# Changes to a minibinder against a DKNYY family protein

The target was a DKNYY family protein from Sphingobacteriaceae.

Target sequence: MKKNIGILILVLFIFACEQKSLEFEKLEQFSKIDTIPDNGKPYYYKKDIYIVKNYKDNLQNERTVDSFAYKNRAEDLGRYAGYKIVLYKHSYATNVENLKKNPKDFDNYTFINDMIYIYDWGGGKWSGKMKFKGRETVEAQPMIRED

Starting binder sequence: SEELRRRRRELIQMVEDLARSFARDIREAVKEKDPETRREKIKKIGNLLLRFIVAAIVRTDPPGARVKIEQEGNSLYIYLYFPDGEVKLKKKIA

In silico complex, binder last:
Amino acid sequence: MKKNIGILILVLFIFACEQKSLEFEKLEQFSKIDTIPDNGKPYYYKKDIYIVKNYKDNLQNERTVDSFAYKNRAEDLGRYAGYKIVLYKHSYATNVENLKKNPKDFDNYTFINDMIYIYDWGGGKWSGKMKFKGRETVEAQPMIRED
Amino acid sequence: SEELRRRRRELIQMVEDLARSFARDIREAVKEKDPETRREKIKKIGNLLLRFIVAAIVRTDPPGARVKIEQEGNSLYIYLYFPDGEVKLKKKIA
């Protein structure tokens, strides 16, 4: 009985250490809507920027981020001529509290190695997904037509 | 639309500027005499260039733009695609 409880506790510790949930934090300050006139008609472009904590490059985390992006995409998606969700992994540099205090530190080029995914819609329709794999070759994916 | 075409032209211009900037790095990398080390240096340049181009895509925000960089020997090629196939850029670097 005591030996079995000790083994159970050890197994629970192992699972707890390996099962950190992804945490998503939106950078509201950098999530913007641009309005661009063309022949007197307004066209709207939106970007939603997120930091992802506890991110590791594996298939389960990718599925989780895919689900997050679809669930949290803008409700009025058809309003936007262009819409992107851009995700960065959390790092020393992409600290939300630091970026609030030092907003000039945010620059897509500055955090280029922390970018992990981009999800893209045009005119309300799915356009495609880009995946970044650490310092290695960026995977550019074709438009996914399956809804 | 005219605005969409302007965003695409802006992206293409930024990609061409990046290609010129990275061409110097390629010319320096090809001076490496060891073929394996040279290949790896060029691969690293291509990876960094790709990340800068994707950042340009985010900044200019043309919907559905895609980029691929291929290494062929000592050369890098940039392929920039748009969803409708309307505009396509193929650019050799150095």

All structures and effects on binding described here were computed, and none was measured in a laboratory.

Step 1. With V58F/R66Y, predicted binding came out weaker than for the starting binder, which was the first reference. The changes put aromatic rings in the binder's second helix (58) and first strand (66). Neither binder could be placed reliably on the target, so no contacts could explain the loss.

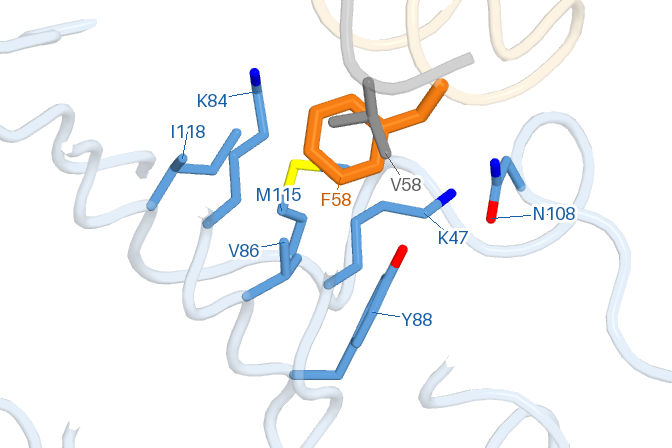
V58F near target K47, V86 and I118, with the old side chain in gray, the new one in orange and target residues in blue. Here and below, any dashes link polar atoms that lie close in one sampled model; the text goes by what most predictions agree on, which may be fewer bonds.

Step 2. For I57W/P63L, modelled binding worsened. The pair added bulk to the second helix and removed a rigid proline from the loop after it. The binder's position remained uncertain, and the two effects could not be separated.

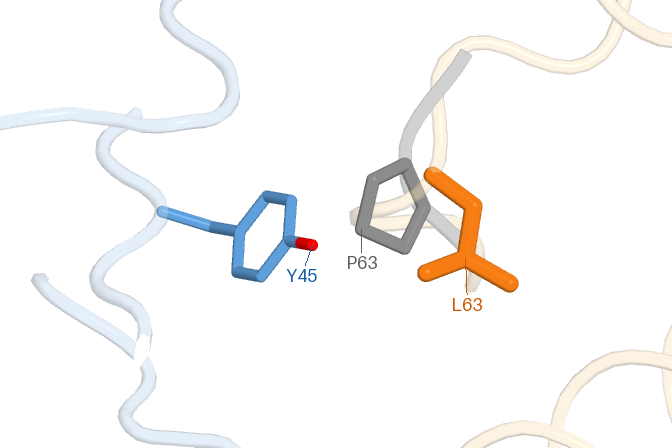
P63L near target Y45, with the old binder superimposed on the new pose.

Step 3. In the R7N/V67I variant, the predicted association with the target was weaker than in the reference. The first helix lost a positive charge and the first strand gained a slightly larger hydrophobic side chain, again without a dependable pose.

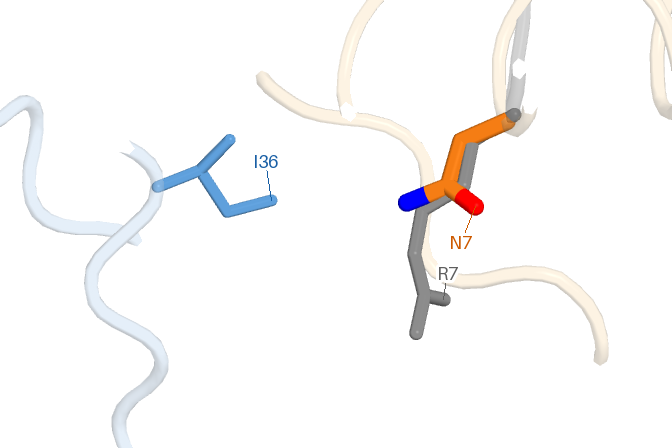
R7N near target I36, with the old binder superimposed on the new pose.

Step 4. The F52Y/V67A form was predicted to grip the target about as tightly as the reference. Tyrosine preserved the ring at 52 in the second helix, while alanine trimmed the side chain at 67. The pose stayed unresolved and neither change was kept.

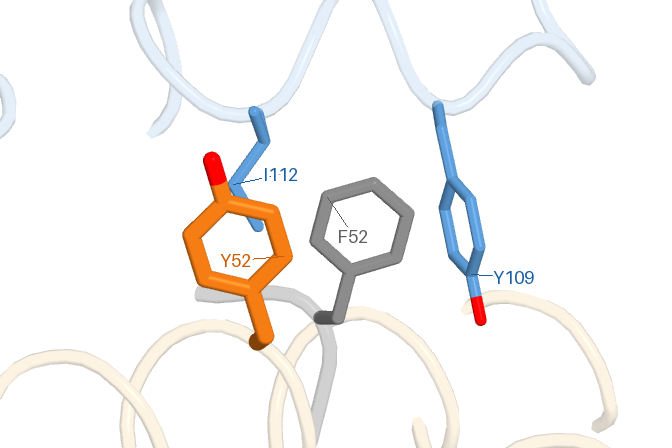
F52Y near target Y109 and I112.

Step 5. With R51K/V54D, computed binding came out weaker. Both changes lay in the second helix: lysine retained the charge at 51 with fewer hydrogen-bond donors, and aspartate put a charge in place of a hydrophobic side chain. No reliable complex showed which mattered.

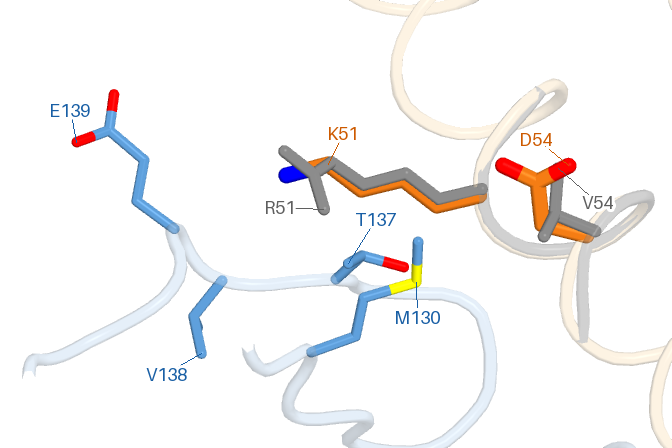
R51K/V54D near target M130, T137, V138 and E139, with the old binder superimposed on the new pose.

Step 6. For E3N/D61E, predicted binding declined. The pair removed a negative charge from the first helix and lengthened an acidic side chain in the loop after the second. There were still no trustworthy contacts to interpret.

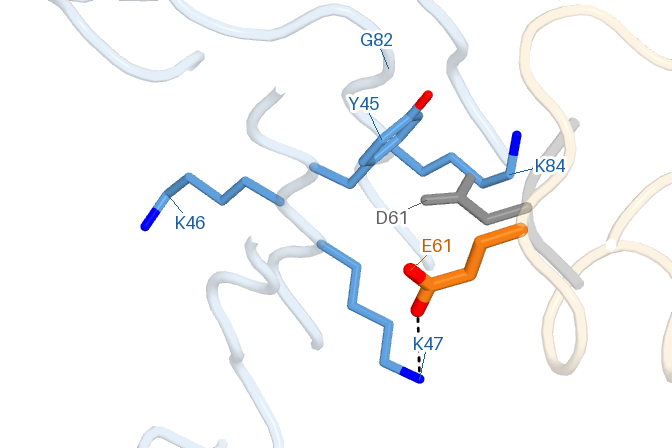
D61E near target Y45, K46, K47, G82 and K84.

Step 7. In the F52N variant, the modelled interaction was weaker than in the reference. This change alone swapped an aromatic ring for a small polar amide. Lost hydrophobic surface was a plausible cause, though the pose was too uncertain to confirm it.

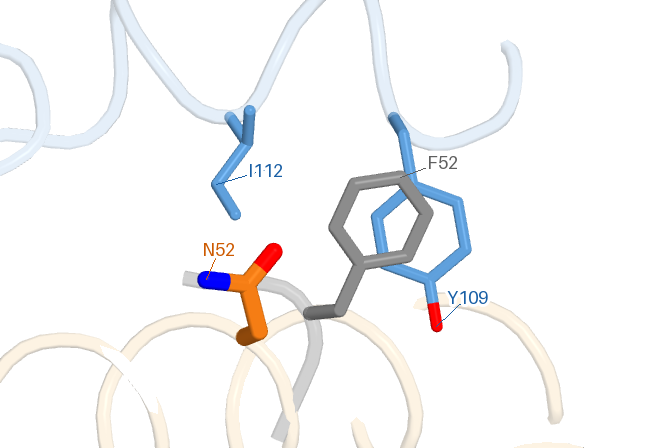
F52N near target Y109 and I112.

Step 8. The F52S form was predicted to hold the target less tightly. It too lacked a reliable pose, but two small polar residues had now fared worse at 52, whereas the pair containing tyrosine had held level. This suggested a preference for a large or aromatic side chain.

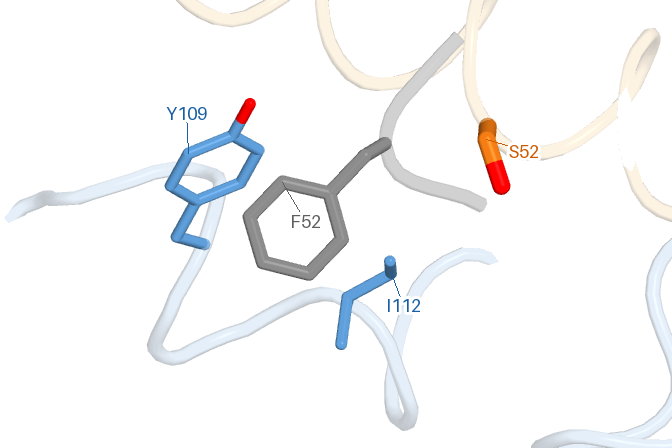
F52S near target Y109 and I112.

Step 9. With L50Q/A56P, predicted binding fell below that of the reference. Glutamine made the second helix more polar, and proline, which cannot donate a backbone hydrogen bond, may have distorted it. The binder's placement remained unsettled.

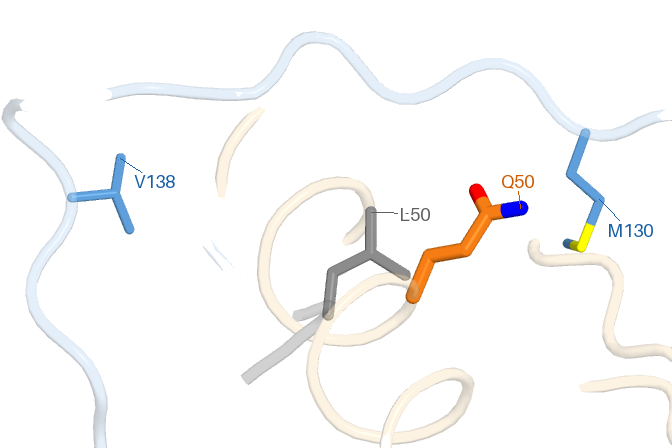
L50Q near target M130 and V138.

Step 10. For R51Q/D61K, modelled binding worsened. The second helix lost a positive charge and the loop went from acidic to basic. With no dependable pose, the cause stayed open, and the starting binder remained the reference.

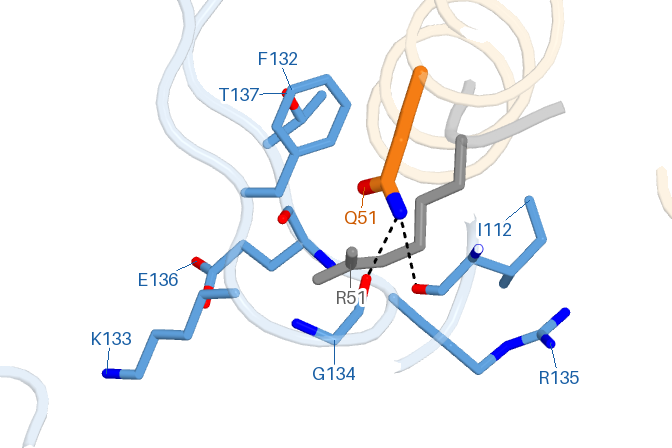
R51Q near target I112, F132, G134, R135 and E136.

Step 11. In the D61E/R66W variant, the predicted association was stronger than in the reference, and a credible pose emerged. Binder E61 lay against target K47 and formed a salt bridge with it, although it also sat near the like-charged target D34. Binder W66 spread its broad ring over target G128, M130, Q141 and P142. Longer reach at 61 and more nonpolar surface at 66 may both have helped. Neither was tested alone, and D61E had been part of a losing pair in step 6. This variant became the reference.

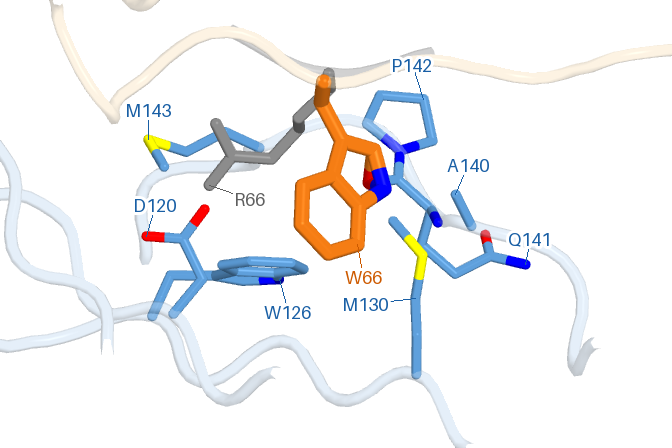
R66W near target D120, W126, M130, Q141 and P142, with the old binder superimposed on the new pose.

Step 12. The V54M/V67A form was predicted to grip the target far more tightly. Binder M54 met the same hydrophobic patch as the valine had, target I118, M130 and F132, and its longer, flexible side chain may have filled that space better. Binder V67 had made no consistent target contact, while A67 just grazed target M130. Nearby, binder L50 gained packing against target M130, and binder W66 gained target I118 while leaving P142. The gain may have come from a closer fit across this patch, but it could not be assigned to one change. Both were carried into the new reference.

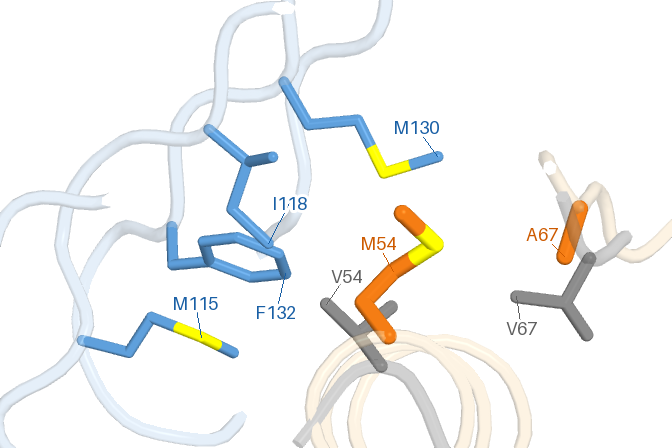
V54M/V67A near target M115, I118, M130 and F132.

Step 13. With K44R/V58I, predicted binding came out about equal to the reference. In the second helix, R44 kept the lysine's packing and salt bridge with target E136. Binder I58 retained a backbone hydrogen bond to target K47 and packing on V86, and also reached target I118. Binder R51 picked up packing and a hydrogen bond to the backbone at target R135. These conservative changes thus added contacts without a clear benefit, and were not kept.

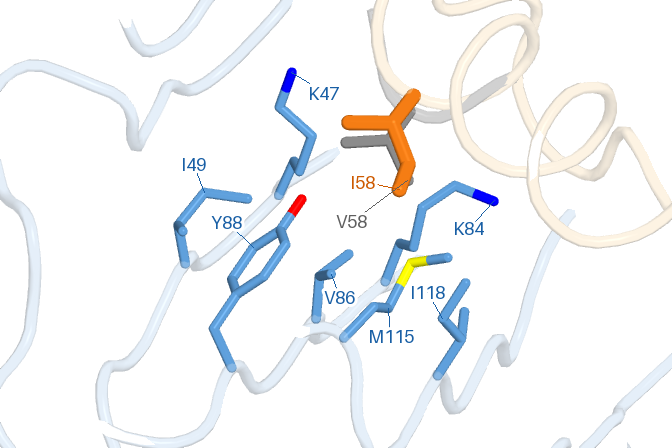
V58I near target K47, V86, Y88 and I118.

Step 14. For R51V/E61L, modelled binding worsened greatly. Binder R51 had hydrogen-bonded to the backbone of target I112, M115 and G134. Valine still packed on target I112 and F132, but its side chain could not supply those bonds. Binder E61 had formed salt bridges with target K32 and K47 in the reference, whereas leucine only rested against target Y45 and K47. The pose also shifted, separating binder L4 from target I36 and binder K44 from target E136. The lost polar anchors probably outweighed any relief from removing a negative charge near target D34, though each change's share was unknown. The reference stayed as it was.

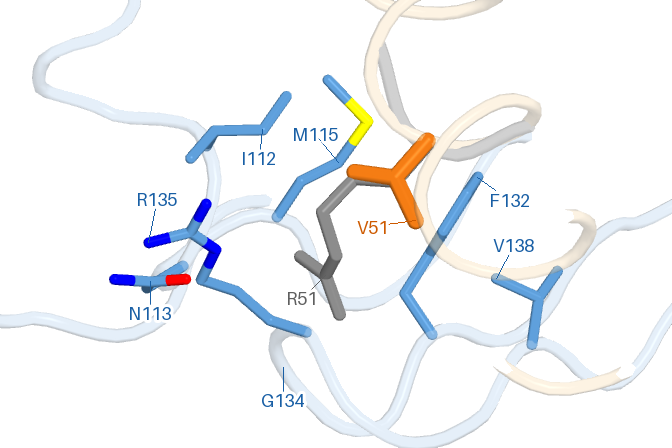
R51V near target I112, M115, F132 and G134.

Step 15. In the E3D variant, the predicted interaction was stronger than in the reference. Binder E3, in the first helix, had packed against target I36, while the shorter aspartate kept the charge but made no lasting target contact. The contacts did not explain the gain. The change was kept.

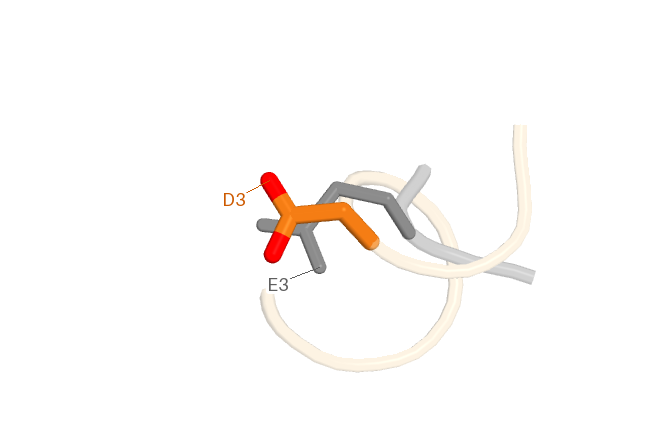
E3D, with the old binder superimposed on the new pose and no target residue close enough to be drawn.

The best design overall was the step 15 variant, carrying E3D/V54M/D61E/R66W/V67A. It was predicted to bind far better than the starting binder, with a confidently modelled interface.

Final binder sequence: SEDLRRRRRELIQMVEDLARSFARDIREAVKEKDPETRREKIKKIGNLLLRFIMAAIVRTEPPGAWAKIEQEGNSLYIYLYFPDGEVKLKKKIA

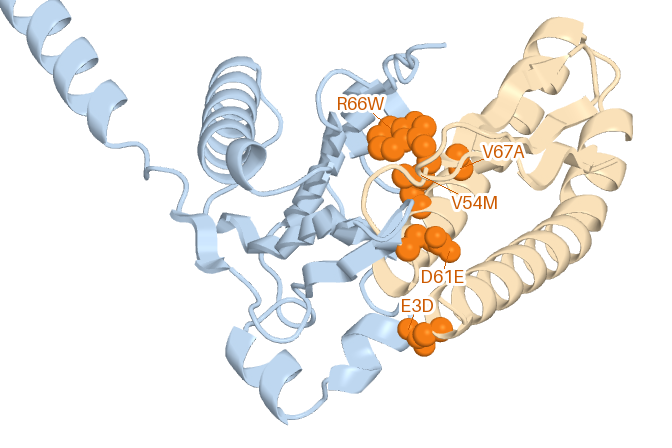
The whole final complex, with the target in pale blue, the binder in pale orange and side chains that differ from the start as orange spheres.

The predictions favored hydrophobic cover for the target's strand residues I118, M130 and F132, supplied by binder L50, M54 and W66. Methionine at 54 came with alanine at 67, and tryptophan at 66 with glutamate at 61, so the evidence supported these as pairs. At binder position 52, which packed on target I112, the predictions favored an aromatic ring.

Around this core they favored polar anchors. Binder R51 hydrogen-bonded to the backbone of target I112, M115 and G134, and every pair that replaced it fared worse. Glutamate suited position 61 beside target K47, although in the final model it retained only a backbone hydrogen bond there. Binder R7 and R59 formed salt bridges with target D34 and D107, and loop prolines P62 and P63 packed on target Y45. Aspartate was preferred to glutamate at binder position 3, for no evident reason.

The clearest thing the predictions disfavored was a small polar residue at 52. Evidence from paired changes also argued against replacing both R51 and E61 with hydrophobic residues and, more tentatively, against a charge at 54 or a proline within the second helix.